# Fitting an antibody to the face of a lipoyl-binding domain

The binder covers a mixed patch on a lipoyl-binding domain from Pseudomonadota: greasy side chains on neighboring strands, acidic and amide groups among them, and a loop carrying a lysine. Domains of this family typically carry their lipoyl cofactor on a lysine.

The binder is an antibody Fv, with heavy chain HC and light chain LC. Residues are numbered sequentially along each chain. Every structure and every binding outcome here is computed, not measured.

Target: MERLAWREPLADGTAALTKEELMDLEITVPDLGEESPEATFVGWLKSVGEPVRAGEAIAEVMTQKVNLEVASPADGVLHAQLVEPEQTVAPGAVIGTVRTP

Starting binder: VH: DVQLQESGPSLVKPSQTLSLTCSVTGDSVTSDIWSWIRKFPGNRLEYMGYVLSSGMTVYNPSLKSRISITRDTSKNQYYLDLNSVTTEDTATYYCANWLGDYWGQGTLVTVSA VL: DIVLTQSPATLSVTPGNSVSLSCRASQSVSNNLHWYQQKSHESPRLLIKFANKLASGIPSRFSGSGSGTDFTLSINSVETEDFGMYFCQQGANLHPTFGGGTKLEIK

Predicted complex (target, then binder):
């Protein structure tokens, strides 16, 4: 299937959404614990365009004490990387997107 | 009990690559963040770089063109390669974990013609 | 790089007296500041982690204080085994740095 085709079946509550809106999920920094309000972004473990699975580590952040992996929210393809190494990130910050099939 | 031991040559010629091994016992090389640190004559310490539990590496920007840190999980070792050394790289080299609880004894490496 | 400036460079003290060593950072490191001791021919030994937490096995005569940019290592009633070099180290970003050190020597 190429076709980034629109789905326009009449059962259409969903037809109001574009395929791209349904396909892209935000990758967010997990809760770092109460002692760690922020972390430093270390780097990506996956490149844009690379397939990922739900729960797979795709990026890494470092708190004052430990490194933590950031997991993909879904199966899909890493679509966007919005942060670079050495940037400060907080819990809930969007660092990228995964495009679902 | 965690123990770290550096090994490698004590003398390296200018322009060559300095290669050191850190042997880790009592913990896995994949269970912590493992560092290389050196002390120059005159008591100046420099944090050279480290490898995260994921295998990702971070290097001191002043060394980034010359440094490589790798590991071998089957031997429970991690390594330092420092390319194109000069006499300015003469130092005692230490392996250590990120939090600094464990240090090797250090190995003096002299860079001399 | 975050520069750590230690003062004084050398501190002479008679055993039994108390001392304080200073470490000043060029920008805030929050509490991510650690203190090491290094005696001649030995590896660095972690004394204080995260500004004020005593490391395992370290005598209680050592203590740390401060946050942000100004930090102090205190040694109450210095003992003869305490003479040597003292370094502060920050880990607040991906690029840790050390201070230039303070030499603690017998007066």
């Amino acid at each position: 299937m190429e076709r980034l085709a629109w789905r326009e079946p009449l059962a259409d509550g969903t037809a109001a959404l574009t395929k791209e809106e349904l396909m892209d999920l935000e990758i967010t920094v997990p809760d770092l614990g109460e002692e760690s309000p922020e972390a430093t972004f270390v780097g990506w473990l996956k490149s844009v365009g690379e397939p990922v699975r739900a729960g797979e580590a795709i990026a890494e952040v470092m708190t004052q004490k430990v490194n933590l992996e950031v997991a993909s929210p879904a199966d899909g393809v890493l679509h966007a990387q919005l942060v670079e190494p050495e940037q400060t990130v907080a819990p809930g910050a969007v660092i990228g997107t995964v495009r679902t099939p | 009990d965690v123990q770290l031991q550096e090994s490698g040559p004590s003398l390296v010629k200018p322009s060559q690559t300095l290669s050191l091994t850190c042997s880790v016992t009592g913990d896995s090389v994949t269970s912590d963040i493992w560092s290389w640190i050196r002390k120059f004559p005159g008591n100046r310490l420099e944090y050279m770089g480290y490898v995260l539990s994921s295998g990702m590496t971070v290097y001191n920007p002043s060394l980034k063109s010359r440094i490589s840190i790798t590991r071998d999980t089957s031997k429970n070792q991690y390594y330092l390669d420092l390319n194109s050394v000069t006499t300015e790289d003469t130092a005692t080299y230490y392996c250590a974990n990120w939090l600094g609880d464990y240090w090797g004894q250090g190995t003096l490496v002299t860079v001399s013609a | 790089d975050i520069v750590l400036t230690q003062s004084p460079a050398t501190l002479s003290v008679t055993p039994g007296n108390s001392v304080s060593l200073s470490c000043r950072a060029s920008q805030s490191v929050s509490n991510n500041l650690h203190w090491y001791q290094q005696k001649s021919h030995e590896s660095p030994r972690l004394l204080i982690k995260f500004a004020n937490k005593l490391a395992s096995g370290i005598p209680s005569r050592f203590s740390g204080s401060g946050s942000g940019t100004d930090f102090t290592l205190s040694i109450n009633s210095v003992e003869t085994e305490d003479f040597g070099m003292y370094f502060c180290q920050q880990g607040a970003n991906l690029h840790p740095t050390f201070g230039g050190g303070t030499k603690l020597e017998i007066k």

On the target, the strands supply Thr40, Val42, Gly43, Glu60, Met62, Asn67 and Glu86, and the loops supply Leu45, Gln64 and Lys65. HC covers the greasy center with Leu52 and Met56, while LC reaches Thr40, Val42 and Glu86 through Leu94. This starting binder is the first baseline.

## Round 1: I33Y in HC

Ile33, in the first CDR loop of HC, packs on the target's Asn67. The edit puts tyrosine there.

In terms of binding, I33Y is predicted to be a step backward from the baseline, which stays unchanged. The model gives no trustworthy placement, so Tyr33 has no contacts to describe. Its larger ring may not fit the space that isoleucine fills.

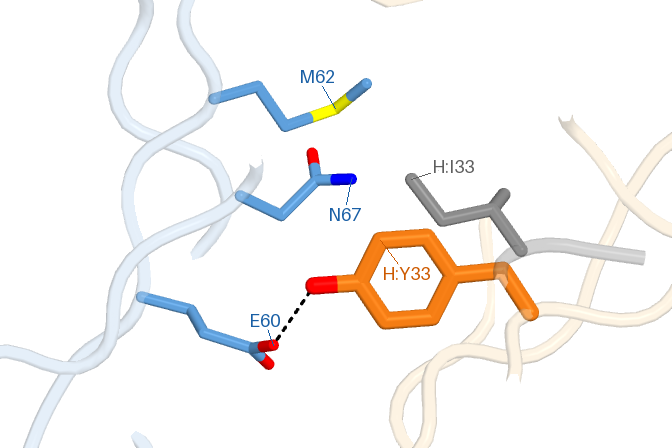
Close-up of I33Y in HC, old side chain gray, new one orange, with target residues Glu60, Met62 and Asn67 in blue. Dashes in these pictures mark polar contacts in a single prediction; some don't hold up in repeat predictions, and the text doesn't count them.

## Round 2: W98F in HC + L94W in LC

Trp98, in the third CDR loop of HC, packs on Met62. Leu94, in the third loop of LC, packs on Thr40, Val42 and Glu86.

After W98F + L94W, the binder is predicted to hold on to the target far more loosely than the baseline does, so neither edit is kept. No reliable pose emerges. Tryptophan is much bulkier than leucine and may crowd its neighbors, but the two edits can't be separated.

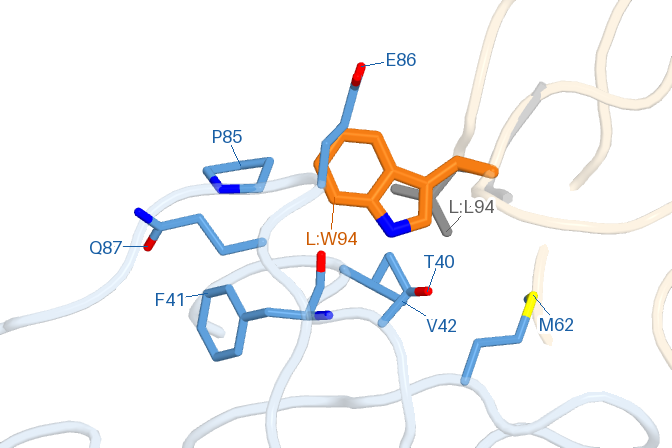
Close-up of L94W in LC, laid onto the earlier design's pose, near Thr40, Val42, Met62 and Glu86.

## Round 3: L52M + S53H in HC, F50Y + L94Q in LC

In the second loop of HC, Leu52 packs on Val42, Glu60, Met62 and Asn67, and Ser53 hydrogen-bonds to Asn67. In LC, Phe50 packs on Gln64 and Lys65, and Leu94 covers Thr40, Val42 and Glu86.

With L52M + S53H + F50Y + L94Q in place, predicted binding falls sharply, and the baseline stands. The new side chains can't be placed with confidence. Polar Gln94 replacing a greasy contact is one plausible cost among four changes.

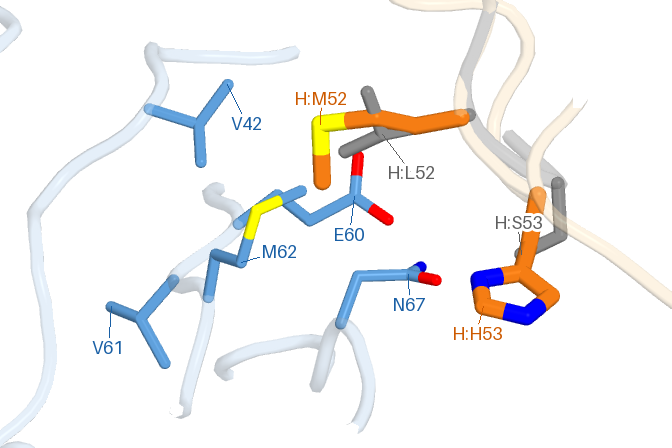
Close-up of L52M and S53H in HC, laid onto the earlier design's pose, near Val42, Glu60, Met62 and Asn67.

## Round 4: S54L in HC

Ser54, also in the second loop of HC, hydrogen-bonds to Glu60. The edit swaps this small polar residue for leucine.

In terms of binding, S54L is predicted to be an improvement over the baseline, and it is carried forward. Leu54 packs on Leu45, Glu60 and Glu69, and its backbone hydrogen-bonds to Glu60. Nearby, HC Met56 now also packs on Trp44 and Glu60. The likely gain is greasy contact, with a hydrogen bond to Glu60 still in place.

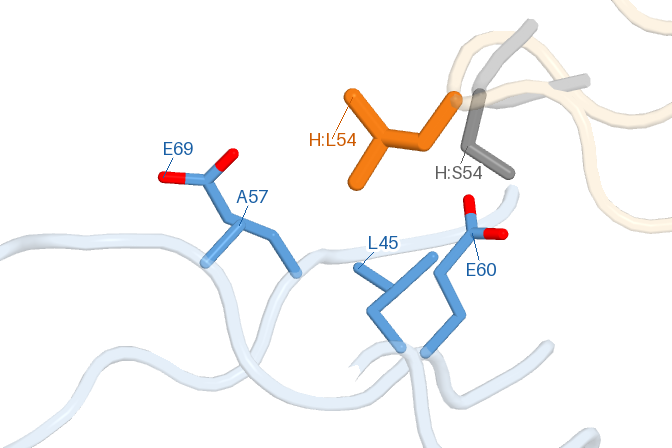
Close-up of S54L in HC, with target residues Leu45, Ala57, Glu60 and Glu69.

## Round 5: L52F + L54A + L99V in HC, N31L in LC

Leu52 and the new Leu54 keep the contacts already described. Leu99, in the third loop of HC, packs on Lys65, and LC Asn31 hydrogen-bonds to Gln64.

After L52F + L54A + L99V + N31L, the binder is predicted to hold on to the target far more loosely than the baseline does, and all four edits are dropped. The model offers no dependable interface. Leu31 can't replace the hydrogen bond of Asn31's side chain, though that may be only part of the loss.

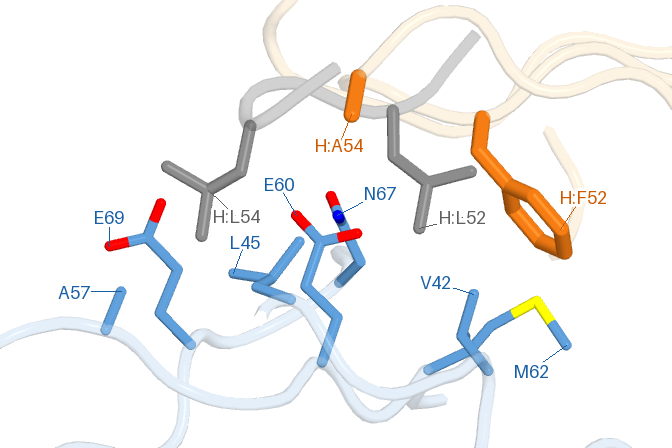
Close-up of L52F and L54A in HC, with target residues Val42, Leu45, Glu60, Met62 and Glu69.

## Round 6: I33F + Y50F + L52Y in HC, L94I in LC

In the baseline, Ile33 packs on Val66 and Asn67, Tyr50 on Met62, and Leu52 on Val42, Glu60, Met62 and Asn67. LC Leu94 now touches Met62 as well as Thr40, Val42 and Glu86.

With I33F + Y50F + L52Y + L94I in place, predicted binding falls by a wide margin, and the baseline is unchanged. Again there is no pose to trust. Phe33 and Tyr52 are both bulkier than the residues they replace, so crowding is plausible but not isolated.

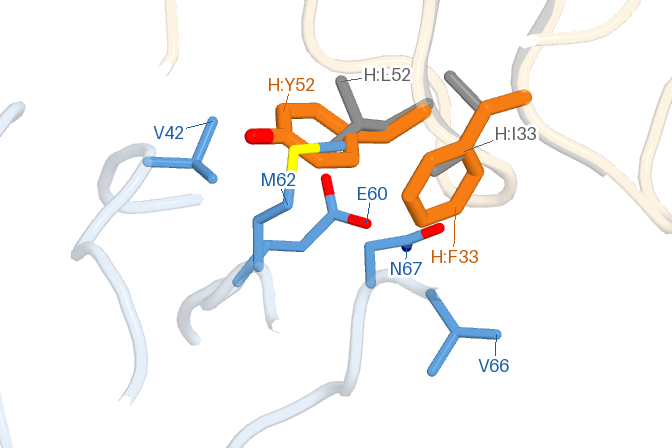
Close-up of L52Y and I33F in HC, laid onto the earlier design's pose, near Val42, Glu60, Met62, Val66 and Asn67.

## Round 7: M56L in HC + F50E in LC

Met56 packs on Val42, Gly43, Trp44, Leu45 and Glu60. On the other chain, Phe50 packs on Gln64 and Lys65.

In terms of binding, M56L + F50E is predicted to be an improvement over the baseline, and both edits are carried forward. Leu56 gives up Trp44 but keeps its other contacts, and its backbone hydrogen-bonds to Glu60. Glu50 forms a salt bridge with Lys65, and LC Asn32 gains a hydrogen bond to Gln64. Opposite charges probably help at Lys65, though the edits' shares are unknown.

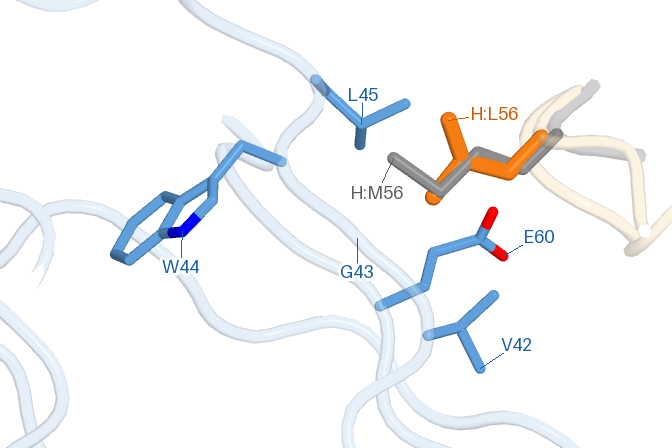
Close-up of M56L in HC, with target residues Val42, Gly43, Trp44, Leu45 and Glu60.

## Round 8: W98R in HC

Trp98 now packs on Met62 and Lys65, and its side chain hydrogen-bonds to the backbone of Gln64. The edit puts arginine there.

After W98R, the binder is predicted to hold on to the target about as tightly as the baseline does, and the edit isn't adopted. Arg98 keeps only the packing on Met62. The lost contacts would suggest a weaker binder, so they don't explain the level result.

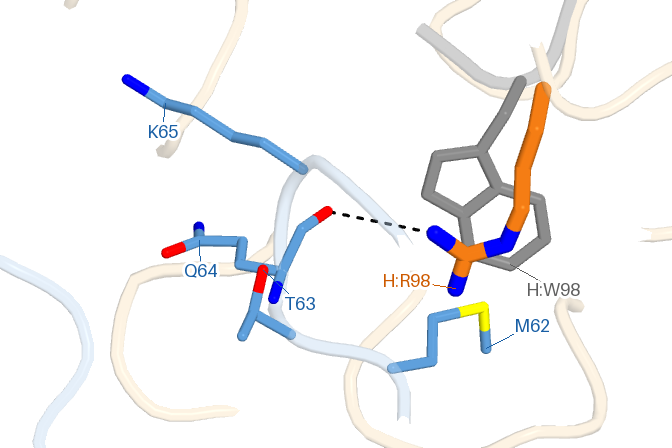
Close-up of W98R in HC, with target residues Met62, Thr63, Gln64 and Lys65.

## Round 9: S53N + L54I + G55L + L56V in HC

This round rewrites a whole stretch of the second loop. Ser53 hydrogen-bonds to Asn67 through both backbone and side chain, Leu54 packs on Leu45, Glu60 and Glu69, Gly55 only grazes Glu60, and Leu56 covers Val42, Gly43, Leu45 and Glu60.

With S53N + L54I + G55L + L56V in place, predicted binding falls steeply, and none of the edits stays. The altered loop has no believable placement. Leu55 adds bulk where glycine has no side chain, a possible source of strain among several.

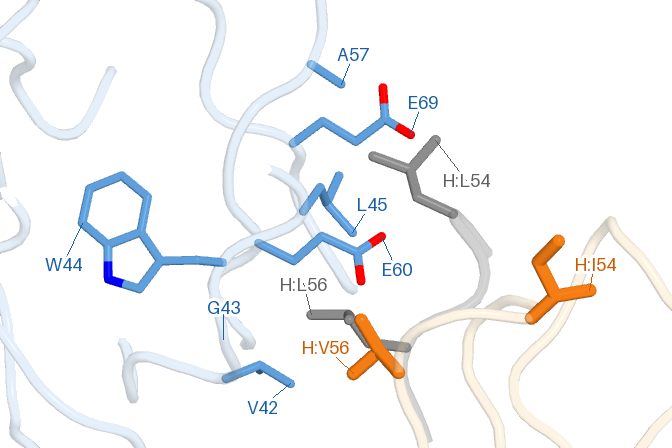
Close-up of L56V and L54I in HC, with target residues Val42, Leu45, Glu60 and Glu69.

## Round 10: L52N + L56D + L99Q in HC, N31Q in LC

Leu52 and Leu56 hold the greasy middle of the interface as before, Leu99 packs on Lys65, and LC Asn31 makes only slight contact with Gln64.

In terms of binding, L52N + L56D + L99Q + N31Q is predicted to be a large step backward from the baseline, which remains in force. The contacts can't be read from the model. Asp56 would bring a negative charge toward Glu60, where like charges should repel, but three other edits share the blame.

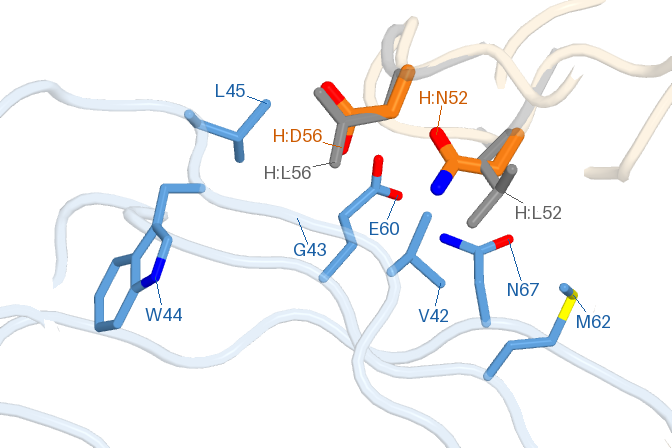
Close-up of L56D and L52N in HC, laid onto the earlier design's pose, near Val42, Leu45, Glu60, Met62 and Asn67.

## Round 11: I33V + S53G in HC

Ile33 packs on Met62, Val66 and Asn67. Ser53 hydrogen-bonds to Asn67 through backbone and side chain.

After I33V + S53G, the binder is predicted to hold on to the target more loosely than the baseline does, and both edits are set aside. Val33 keeps Met62 and Asn67 but loses Val66, while Gly53 merely skims Glu60 and Asn67. Glycine has no side chain to bond with Asn67, a likely contributor.

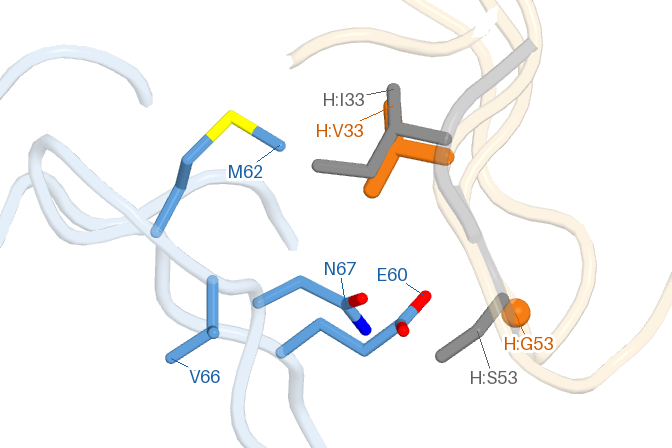
Close-up of I33V and S53G in HC, with target residues Glu60, Met62, Val66 and Asn67.

## Round 12: I33V + Y50F + S53R + W98R in HC

Ile33 and Ser53 start from the contacts just described. Tyr50 packs on Met62. Trp98 packs on Met62 and Lys65 and bonds to the backbone of Gln64.

With I33V + Y50F + S53R + W98R in place, predicted binding rises, and all four edits are carried forward. Val33 keeps Met62 and Asn67, and Phe50 keeps Met62. Arg53 packs on Asn67 and hydrogen-bonds to it through both backbone and side chain. Arg98 packs on Met62 and bonds to the backbone of Thr63, and LC His95 now packs on Glu86. Arginine's long, polar side chain may suit position 53, but no round isolates it.

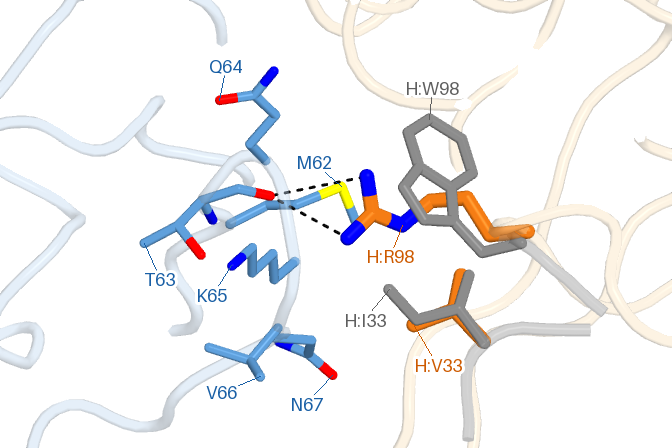
Close-up of W98R and I33V in HC, with target residues Met62, Thr63, Gln64, Val66 and Asn67.

## Round 13: L99D in HC

Leu99 now makes only light contact with Gln64 and Lys65. The edit replaces it with an acid.

In terms of binding, L99D is predicted to be a large step backward from the baseline, and it is rejected. Asp99 finds no lasting contact. Arg98 and LC residues Asn32 and Ala92 gain contacts with Asn67 or Gln64, but Val33 and Phe50 lose theirs with Met62. The loss of greasy contact fits the result; why one acid disturbs so much is unclear.

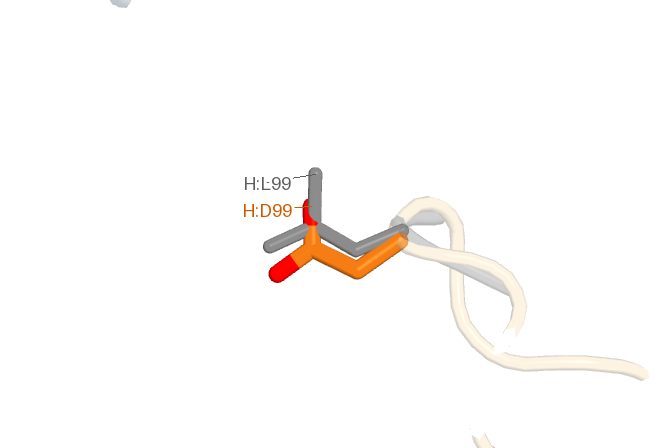
Close-up of L99D in HC, the old binder laid onto the new pose, with no target residue close enough to be drawn.

## Round 14: L52F + L56I in HC, N32V + L94G in LC

Leu52 and Leu56 keep their central contacts. In LC, Asn32 packs on Gln64 and Leu94 on Thr40, Val42, Met62 and Glu86.

After L52F + L56I + N32V + L94G, the binder is predicted to hold on to the target far more loosely than the baseline does, so the baseline carries on. No firm pose results. Gly94 removes a whole greasy side chain, a plausible part of the damage.

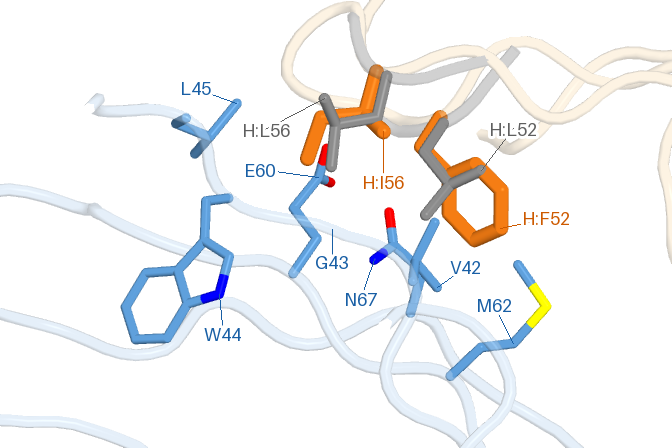
Close-up of L56I and L52F in HC, laid onto the earlier design's pose, near Val42, Leu45, Glu60, Met62 and Asn67.

## Round 15: L54S in HC + L94V in LC

Leu54 packs on Leu45, Glu60 and Glu69 and bonds to Glu60 through its backbone. LC Leu94 keeps its four neighbors. The edits return serine to position 54 and shorten the side chain at 94.

With L54S + L94V in place, predicted binding falls heavily, and neither edit is kept. The model yields no pose worth interpreting. Both edits reduce greasy surface, which may be the common cause.

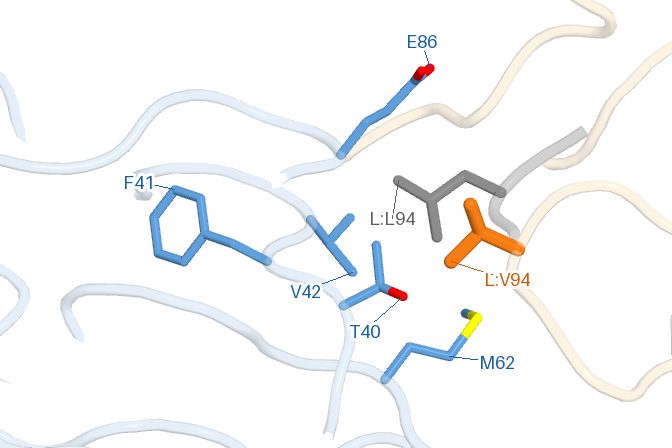
Close-up of L94V in LC, with target residues Thr40, Val42, Met62 and Glu86.

## Round 16: L94H in LC

Here Leu94, still packed on Thr40, Val42, Met62 and Glu86, changes alone, to histidine.

In terms of binding, L94H is predicted to be a large step backward from the baseline, which holds. His94 can't be placed reliably. A polar ring is probably a poor stand-in for leucine beside Val42 and Met62.

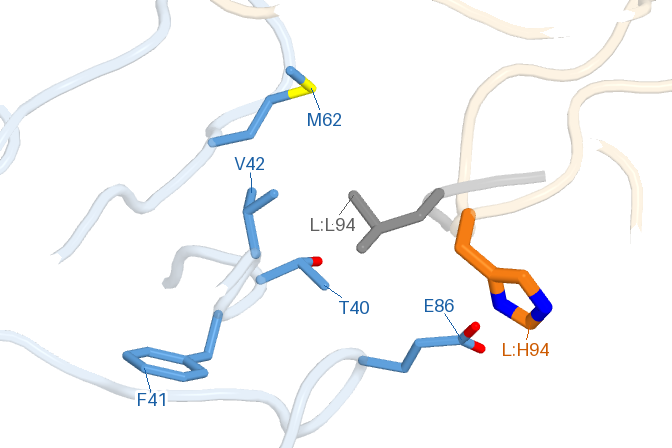
Close-up of L94H in LC, laid onto the earlier design's pose, near Thr40, Val42, Met62 and Glu86.

## Round 17: L52F in HC + N31S in LC

Leu52 packs on Val42, Glu60, Met62 and Asn67, and LC Asn31 hydrogen-bonds to Gln64.

After L52F + N31S, the binder is predicted to hold on to the target more loosely than the baseline does, and the edits are not adopted. Phe52 loses Asn67, and Ser31 only brushes Gln64. Val33 and Phe50 lose Met62, and Arg53 loses its backbone bond to Asn67. The bulkier ring may disturb its neighbors, though N31S could contribute.

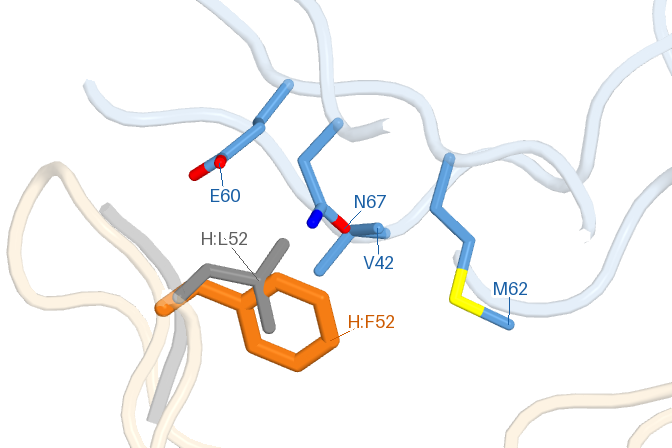
Close-up of L52F in HC, with target residues Val42, Glu60, Met62 and Asn67.

## The best design

The overall best is the baseline set in round 12. It carries I33V, Y50F, S53R, S54L, M56L and W98R in HC, and F50E in LC. It is predicted to bind far better than the starting binder, with moderate confidence in its modeled interface.

Final binder: VH: DVQLQESGPSLVKPSQTLSLTCSVTGDSVTSDVWSWIRKFPGNRLEYMGFVLRLGLTVYNPSLKSRISITRDTSKNQYYLDLNSVTTEDTATYYCANRLGDYWGQGTLVTVSA VL: DIVLTQSPATLSVTPGNSVSLSCRASQSVSNNLHWYQQKSHESPRLLIKEANKLASGIPSRFSGSGSGTDFTLSINSVETEDFGMYFCQQGANLHPTFGGGTKLEIK

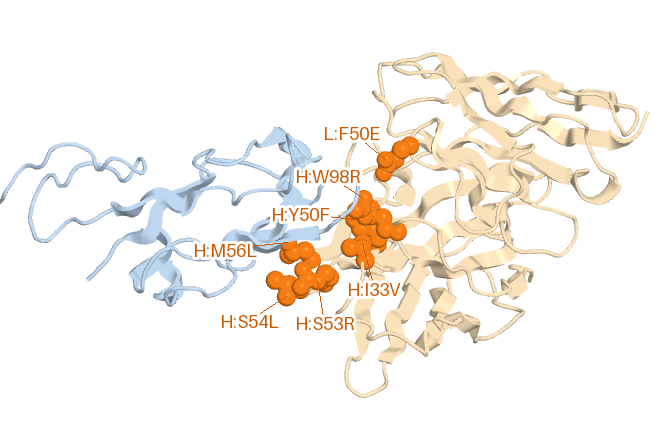
The whole final complex, target pale blue and binder pale orange, with the side chains that differ from the start as orange spheres.

## What this target wants from a binder

The predictions favor a greasy core on the second loop of HC. Leucine at 54 has the clearest support, since S54L gains on its own. Leucine at 52 and 56 also looks best: every replacement of either comes in a losing round, though always with other edits.

LC position 94 favors leucine too. Histidine alone is costly there, and larger, smaller and polar substitutes all appear in rounds with large predicted losses.

Around Asn67, the predictions favor a hydrogen-bonding side chain at HC 53, with arginine the best seen and glycine a doubtful choice. Near Met62, valine at 33 and phenylalanine at 50 are compatible with the best design, while larger rings at 33 are best avoided. At 98, tryptophan and arginine score alike when swapped alone.

The lysine loop needs more caution. Glutamate at LC 50 arrives with a gain and a salt bridge to Lys65, but that bridge is not among the final contacts, where LC Lys53 places a like charge near Lys65. An acid at HC 99 is predicted to be harmful, so a negative charge near this lysine doesn't help everywhere. Asparagine at LC 31 and 32 remains the safer choice facing Gln64.